Variants of a minibinder against a Treponema protein

The starting design is a 90-residue helical minibinder that rests against a mostly helical surface of its target, a putative zinc- or iron-chelating domain-containing protein from Treponema. All structures here are predicted, and the binding outcomes are computed from them rather than measured.

Target sequence: MSCGIDEILLRLKGTREYEILSGIKEIYYSLEKCQNEWYARTEFTCPAGCGKCCHNFEPDLSEAEALYLAAWLLQNQTDKAYSIADGTFTYSPERTCILFDNENSYHCTCYNGRAFICRLFGGSCVKDKNGFPCWRPCKFYPDSRLASHKPPIFHREYDMEETMQLFGTLPPVMSDVTAQALGFTPENEKTEPLRKILPEKIRLLVTILSFLESTPA

Starting binder sequence: SKYKKYLKKKLNKFKKKLVKLLEKEYKKEKSKKKKRILKIQIDFLKKLKVDQETLYYMFKKDMRKYYGEGDETTAEDFIFFVENDYEFNV

Predicted complex (target, then binder):
Amino acid sequence: MSCGIDEILLRLKGTREYEILSGIKEIYYSLEKCQNEWYARTEFTCPAGCGKCCHNFEPDLSEAEALYLAAWLLQNQTDKAYSIADGTFTYSPERTCILFDNENSYHCTCYNGRAFICRLFGGSCVKDKNGFPCWRPCKFYPDSRLASHKPPIFHREYDMEETMQLFGTLPPVMSDVTAQALGFTPENEKTEPLRKILPEKIRLLVTILSFLESTPA
Amino acid sequence: SKYKKYLKKKLNKFKKKLVKLLEKEYKKEKSKKKKRILKIQIDFLKKLKVDQETLYYMFKKDMRKYYGEGDETTAEDFIFFVENDYEFNV
Repeated sequence: MSCGIDEILLRLKGTREYEILSGIKEIYYSLEKCQNEWYARTEFTCPAGCGKCCHNFEPDLSEAEALYLAAWLLQNQTDKAYSIADGTFTYSPERTCILFDNENSYHCTCYNGRAFICRLFGGSCVKDKNGFPCWRPCKFYPDSRLASHKPPIFHREYDMEETMQLFGTLPPVMSDVTAQALGFTPENEKTEPLRKILPEKIRLLVTILSFLESTPA
Repeated sequence: SKYKKYLKKKLNKFKKKLVKLLEKEYKKEKSKKKKRILKIQIDFLKKLKVDQETLYYMFKKDMRKYYGEGDETTAEDFIFFVENDYEFNV
């Protein structure tokens, strides 16, 4: 059973949305590969079910991210997708992501559909003022946990050379990944709150799919 | 830009015709699942800022029940349909 978007993607052949979804699918694939290499080289992983970065946080999404999540929901959680689209979905309390469930073993109910910031929190580089990658450990790791790493890690910025010396690799660079995704929607480089844009994109995909499949039998 | 305003007006008329078609289908539809999908489509189109590309892609593939013959409509076919205020066949 697929946990991706391939079934929905195949049904969208010939559309603008197909091209966008194909592009961001490749970005997410490359991102996961790079992060898996990062986590395999470091003892410094983000454990499943942590959820701390989702408390009091709901991401803003680019159009490409929202389309991917919409397609993912339509393929893998169809009834939930429809309930978000028609306004009958019961939202979590304000400021907590609408896809967060404290009782879920991974907390994020749509883990494989996550936006860039959700995938990259604590496992990415940013560029410094000279354009070089630098890394900082997730702010939610306790000092005691960081200090138990060999060598000890502190809550500070590590430049590219330090990170390579410590771990032998770099995690993905956030701005490179997000810039590539915005290239698929050059007319729309804005981000919008997930709870605003996601219902709109689900409704869009439902509408397109219905027209594509309305050929008489 | 004068043509852009003209075309936007024509695209709005096309969108309104499509909404009316879907509302008729909604009233006739007995399946709860299909009515739910139609409701989603109607709500989407009512709130859609007119965008030629989005409406073209919705029209383009396999719109034979609404436009006519052919395997696939071109952008020129779509613009021709929109500019001439054609009615949907069903």

Helix 2 of the binder supplies much of the interface. Its R36 and I37 lie against target Y82, and R36 also forms a salt bridge with target D86. Binder I40 sits among target Y82, A85, R203 and V206, binder Q41 touches target T207, and binder F44 covers target R203, L204 and T207. Binder K47 brings its positive charge close to that of target R203.

From binder helix 1, L18 and L22 meet target F211. On binder helix 3, E53 touches target R16, Y57 lies along target G14, T15 and R16, and M58 contacts target T207 and F211. Each round edits the best design so far and is compared with it.

Round 1 makes the edit F44Y in binder helix 2, and the model expects binding to hold. Tyrosine covers target R203, L204 and T207 just as phenylalanine does, which suggests that the shared ring does the work and the added hydroxyl is merely tolerated. The starting design is kept.

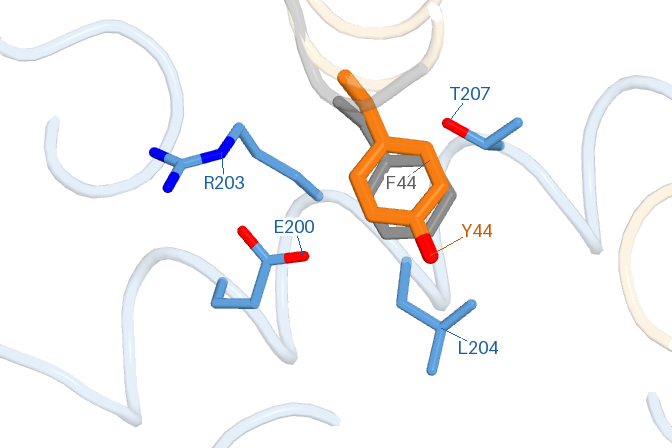
Binder edit F44Y, with the old side chain in gray, the new one in orange, and target E200, R203, L204 and T207 in blue. Here and below, any dashes link polar atoms that lie close in one sampled model; only those that persist from model to model count as bonds in the text.

Round 2 combines I40Y in helix 2 with Y57Q in helix 3, and modeling suggests that the pair loosens binding greatly. The variant cannot be placed on the target with confidence, so its contacts are unknown. Tyrosine may be too large for the space among target Y82, A85, R203 and V206, while glutamine removes the ring that lay along target G14 to R16. Either could be responsible, and both are dropped.

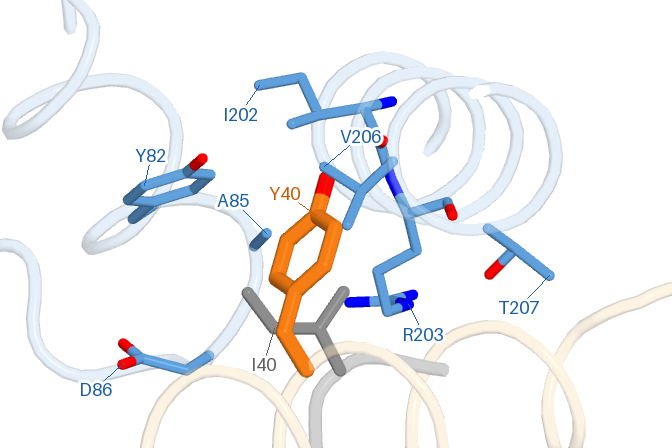
Binder edit I40Y, overlaid on the earlier pose, with target Y82, A85, R203 and V206.

In round 3, the binder edits F44Q and E53Y together sharply decrease predicted affinity. Again no reliable pose emerges. One edit takes the aromatic ring away from target R203, L204 and T207, and the other removes a negative charge beside target R16. Their effects cannot be separated here, and neither is kept.

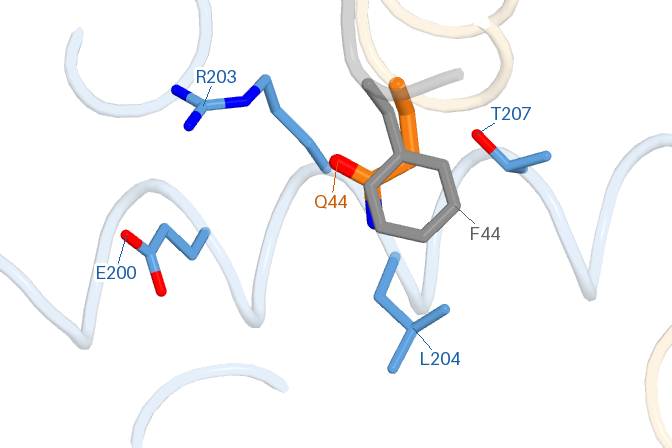
Binder edit F44Q with target E200, R203, L204 and T207.

Round 4 pairs Q41N in helix 2 with D51R in a loop, and together they appear to favor binding in the prediction. Where glutamine only touched target T207, the shorter asparagine keeps that contact and forms hydrogen bonds with target T207 and S210. Its amide seems well placed for these hydroxyl-bearing residues. Binder position 51 has no consistent contact before or after, although its reversed charge could act at a distance, so the gain belongs to the pair. Both edits are carried forward.

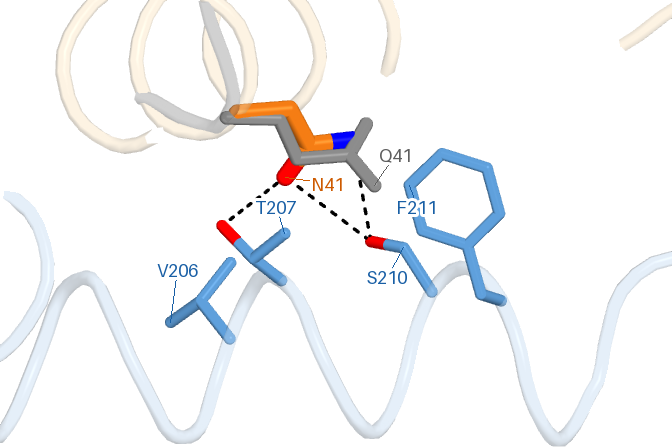
Binder edit Q41N with target V206, T207, S210 and F211.

For I40N with N41H, in round 5, the model expects binding to fall steeply. It gives no trustworthy placement of the binder. Asparagine would put a polar amide in the largely nonpolar site of binder I40, and the bulkier histidine may not reproduce the hydrogen bonds to target T207 and S210. The round 4 design stays in place.

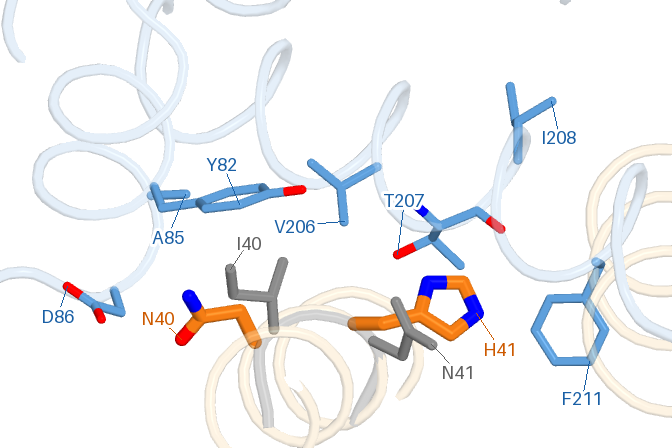
Binder edits I40N and N41H, overlaid on the earlier pose, with target Y82, A85, V206 and T207.

Round 6 makes F44D, and the calculation suggests far looser binding than for the best design so far. The bound arrangement is too uncertain to yield contacts. Aspartate might seem a natural partner for target R203, but it is short and costly to strip of water, and probably cannot replace a ring spread over target R203, L204 and T207. Phenylalanine is retained.

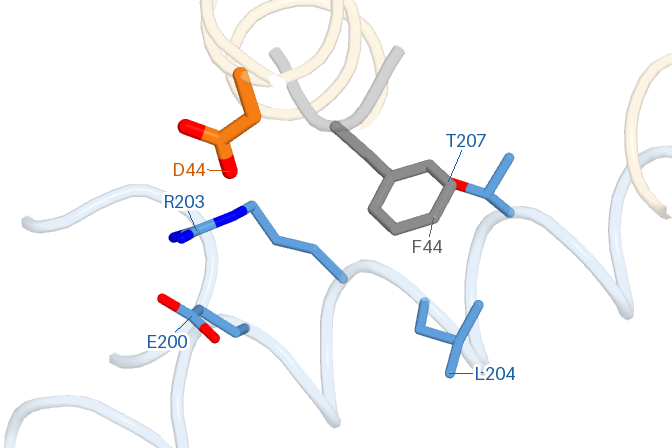
Binder edit F44D, overlaid on the earlier pose, with target E200, R203, L204 and T207.

In round 7, F78L in binder helix 4 leaves predicted affinity about where it was. Neither side chain makes a lasting contact with the target, consistent with a mild hydrophobic exchange away from the interface. The edit is not carried forward.

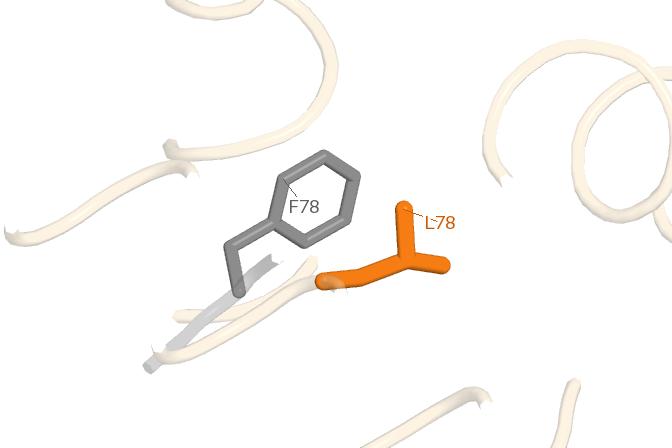
Binder edit F78L, with no target residue near enough to be drawn.

Round 8 makes M58D in helix 3, which on its own appears to disfavor computed binding. Methionine lies against target T207 and F211, whereas aspartate finds no stable partner. The binder also shifts, and its Y57 loses contact with target T15. A flexible nonpolar side chain likely suits the target's phenyl ring better than a short charged one, and may help keep helix 3 seated. Methionine stays.

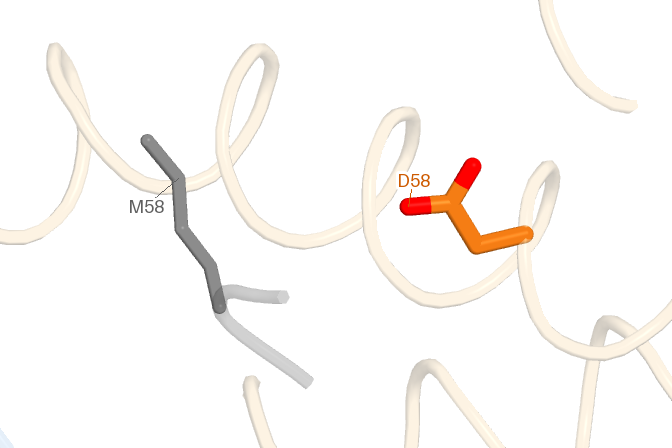
Binder edit M58D, with the old binder overlaid on the new pose and no target residue near enough to be drawn.

For F44Q alone, in round 9, the model expects binding to fall. Glutamine touches target R203 and hydrogen-bonds to it, but gives up the ring's contacts with target L204 and T207. Binder L18 also leaves target F211, and binder I40 leaves target A85. New salt bridges from binder K49 to target E200 and from binder R51 to target E17 apparently do not repay the lost packing, and the edit is dropped.

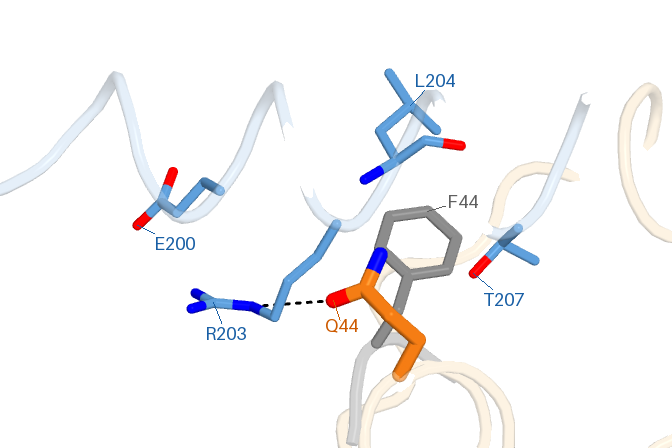
Binder edit F44Q beside target E200, R203, L204 and T207.

Round 10 combines F44I with Y57H, and the modeled complex suggests much looser binding. Isoleucine keeps target R203 and T207 but does not reach L204. Histidine, like the tyrosine in the best design so far, rests on target T15, but its hydrogen bond goes to the backbone of target G14 instead of R16. Binder T54 and K65 gain contacts with target I208 and A217, respectively. The smaller side chains may cover the surface less well, though the contacts do not fully explain so large a loss. Neither edit is kept.

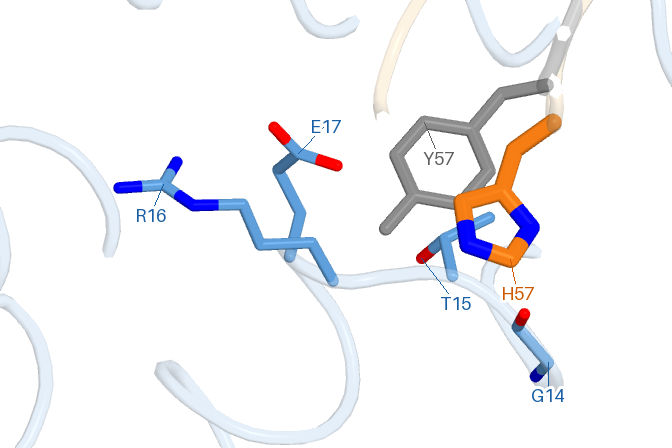
Binder edit Y57H with target G14, T15, R16 and E17.

In round 11, the binder edit F44N decreases predicted affinity. Asparagine touches target R203 and hydrogen-bonds to target T207, whose backbone also gains a hydrogen bond from binder N41. As with glutamine and isoleucine, however, the contact with target L204 disappears. This points to broad aromatic coverage being worth more here than added hydrogen bonds, and binder F44 remains.

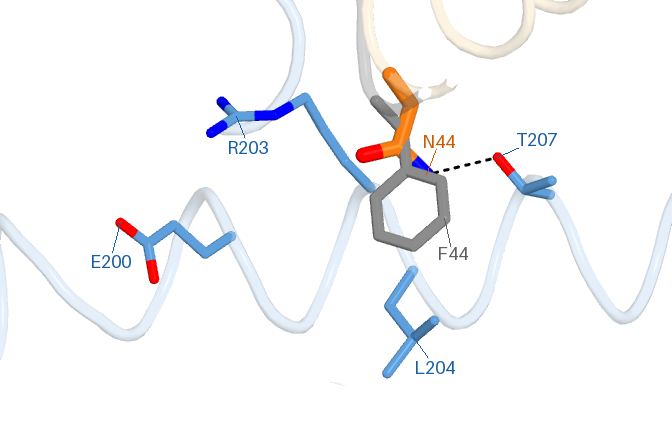
Binder edit F44N with target E200, R203, L204 and T207.

Round 12 makes I40V, which taken alone appears to weaken modeled binding. Valine still meets target A85, R203 and V206 but, being a carbon smaller, no longer reaches target Y82. Even this conservative trim seems to leave the site underfilled, and it is set aside.

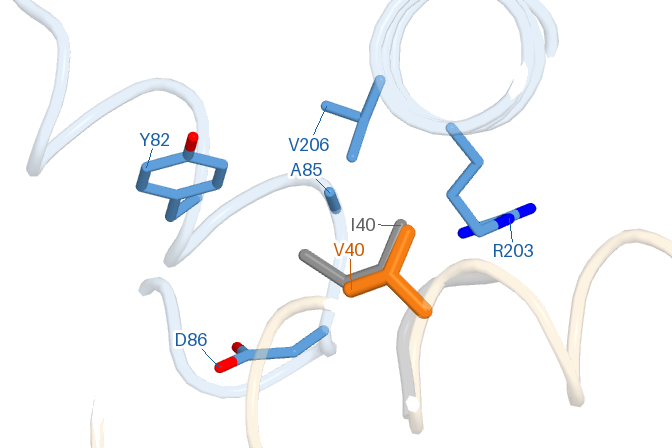
Binder edit I40V with target Y82, A85, R203 and V206.

For I40F, in round 13, the model expects binding to fall a long way, and it finds no dependable pose. Phenylalanine is hydrophobic like isoleucine, so the likely problem is fitting a rigid ring among target Y82, A85, R203 and V206. Read alongside valine, and the paired edits to tyrosine and asparagine, this suggests a nonpolar site with little tolerance for a change in size. Isoleucine stays.

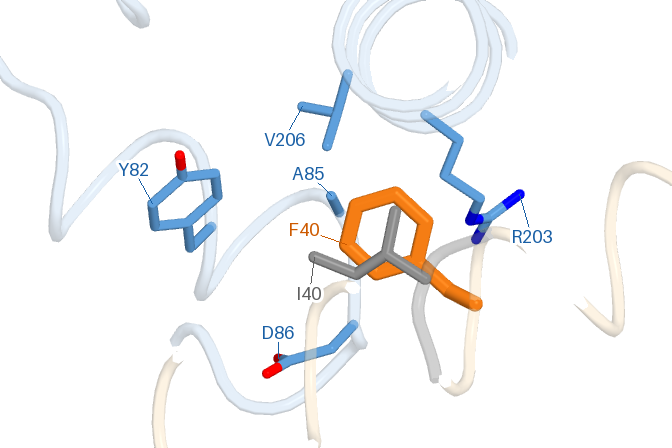
Binder edit I40F with target Y82, A85, R203 and V206.

Round 14 makes L48D in the loop after binder helix 2, and the modeled complex suggests much tighter binding. Leucine had no persistent contact with the target, while aspartate forms a salt bridge with target R203. It also touches target E200, a like charge whose repulsion appears to be outweighed. Elsewhere, binder K47 no longer sits close to target R203, binder E53 and T54 pick up target R16 and I208, respectively, and binder L18 loses target F211. A better charge balance around target R203 plausibly accounts for much of the gain. This variant becomes the best design so far.

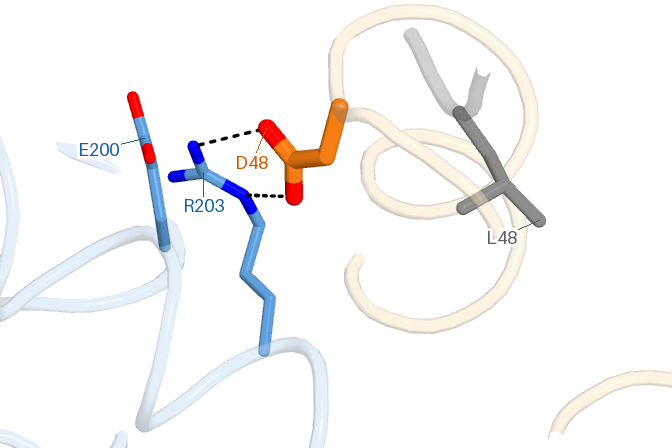
Binder edit L48D with target E200 and R203.

In round 15, the binder loop edits S31D and D48L greatly decrease predicted affinity. Position 31 has no regular target contact in either form, while restoring leucine removes the salt bridge to target R203 and returns binder K47 to that arginine's vicinity. Binder R51 loses its contact with target R16 and its salt bridge with target E187, and binder T54 leaves target I208, although binder L18 and Y57 regain packing against target F211 and R16, respectively. Given round 14, the reversal at position 48 is the likely cause, but a contribution from S31D is not excluded. Both edits are discarded.

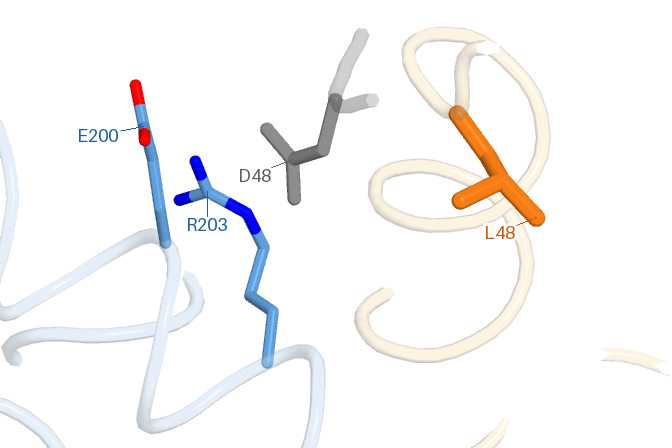
Binder edit D48L with target E200 and R203.

Round 16 pairs R36Q with I37M in helix 2, and together they appear neutral for predicted binding. Both new side chains still lie against target Y82, and a hydrogen bond from glutamine replaces the salt bridge to target D86. Binder K33 gains a salt bridge with target D79 and binder L18 returns to target F211, which may offset any cost. The edits are not carried forward.

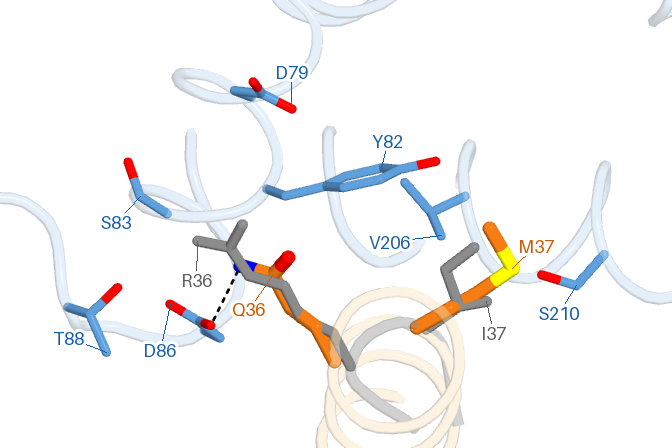
Binder edits R36Q and I37M with target D79, Y82 and D86.

The best design overall is that of round 14, which carries Q41N, L48D and D51R and is predicted to bind far better than the start.

Final binder sequence: SKYKKYLKKKLNKFKKKLVKLLEKEYKKEKSKKKKRILKINIDFLKKDKVRQETLYYMFKKDMRKYYGEGDETTAEDFIFFVENDYEFNV

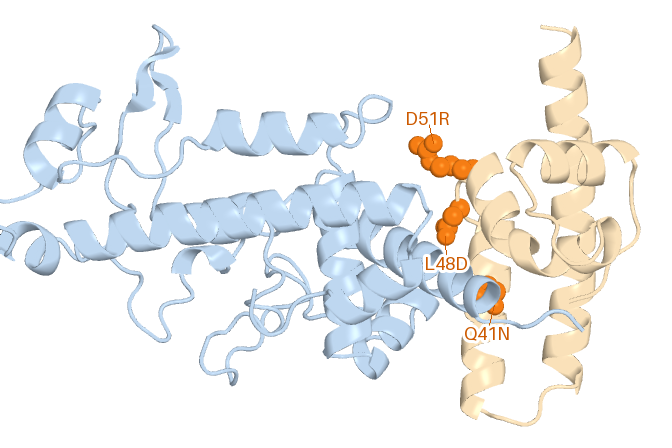
The final complex, with the target in pale blue, the binder in pale orange, and the side chains changed by Q41N, L48D and D51R as orange spheres.

Against this target, the predictions favor a closely fitted hydrophobic center: isoleucine at binder position 40 among target Y82, A85, R203 and V206, phenylalanine or tyrosine at 44 reaching target L204, and a nonpolar side chain such as methionine at 58 against target T207 and F211. Beside that center they favor aspartate at binder position 48 to pair with target R203, the clearest single gain. Asparagine at 41, bonding to target T207 and S210, and arginine at 51 are supported as a pair. Tyrosine at 57 is prudent to keep, though it is only ever changed alongside other edits, while binder positions 36, 37 and 78 tolerate the substitutions tried. The predictions argue against shrinking or enlarging binder I40, trading the ring at 44 for an amide or acid, placing aspartate at 58, and giving up the negative charge at 48.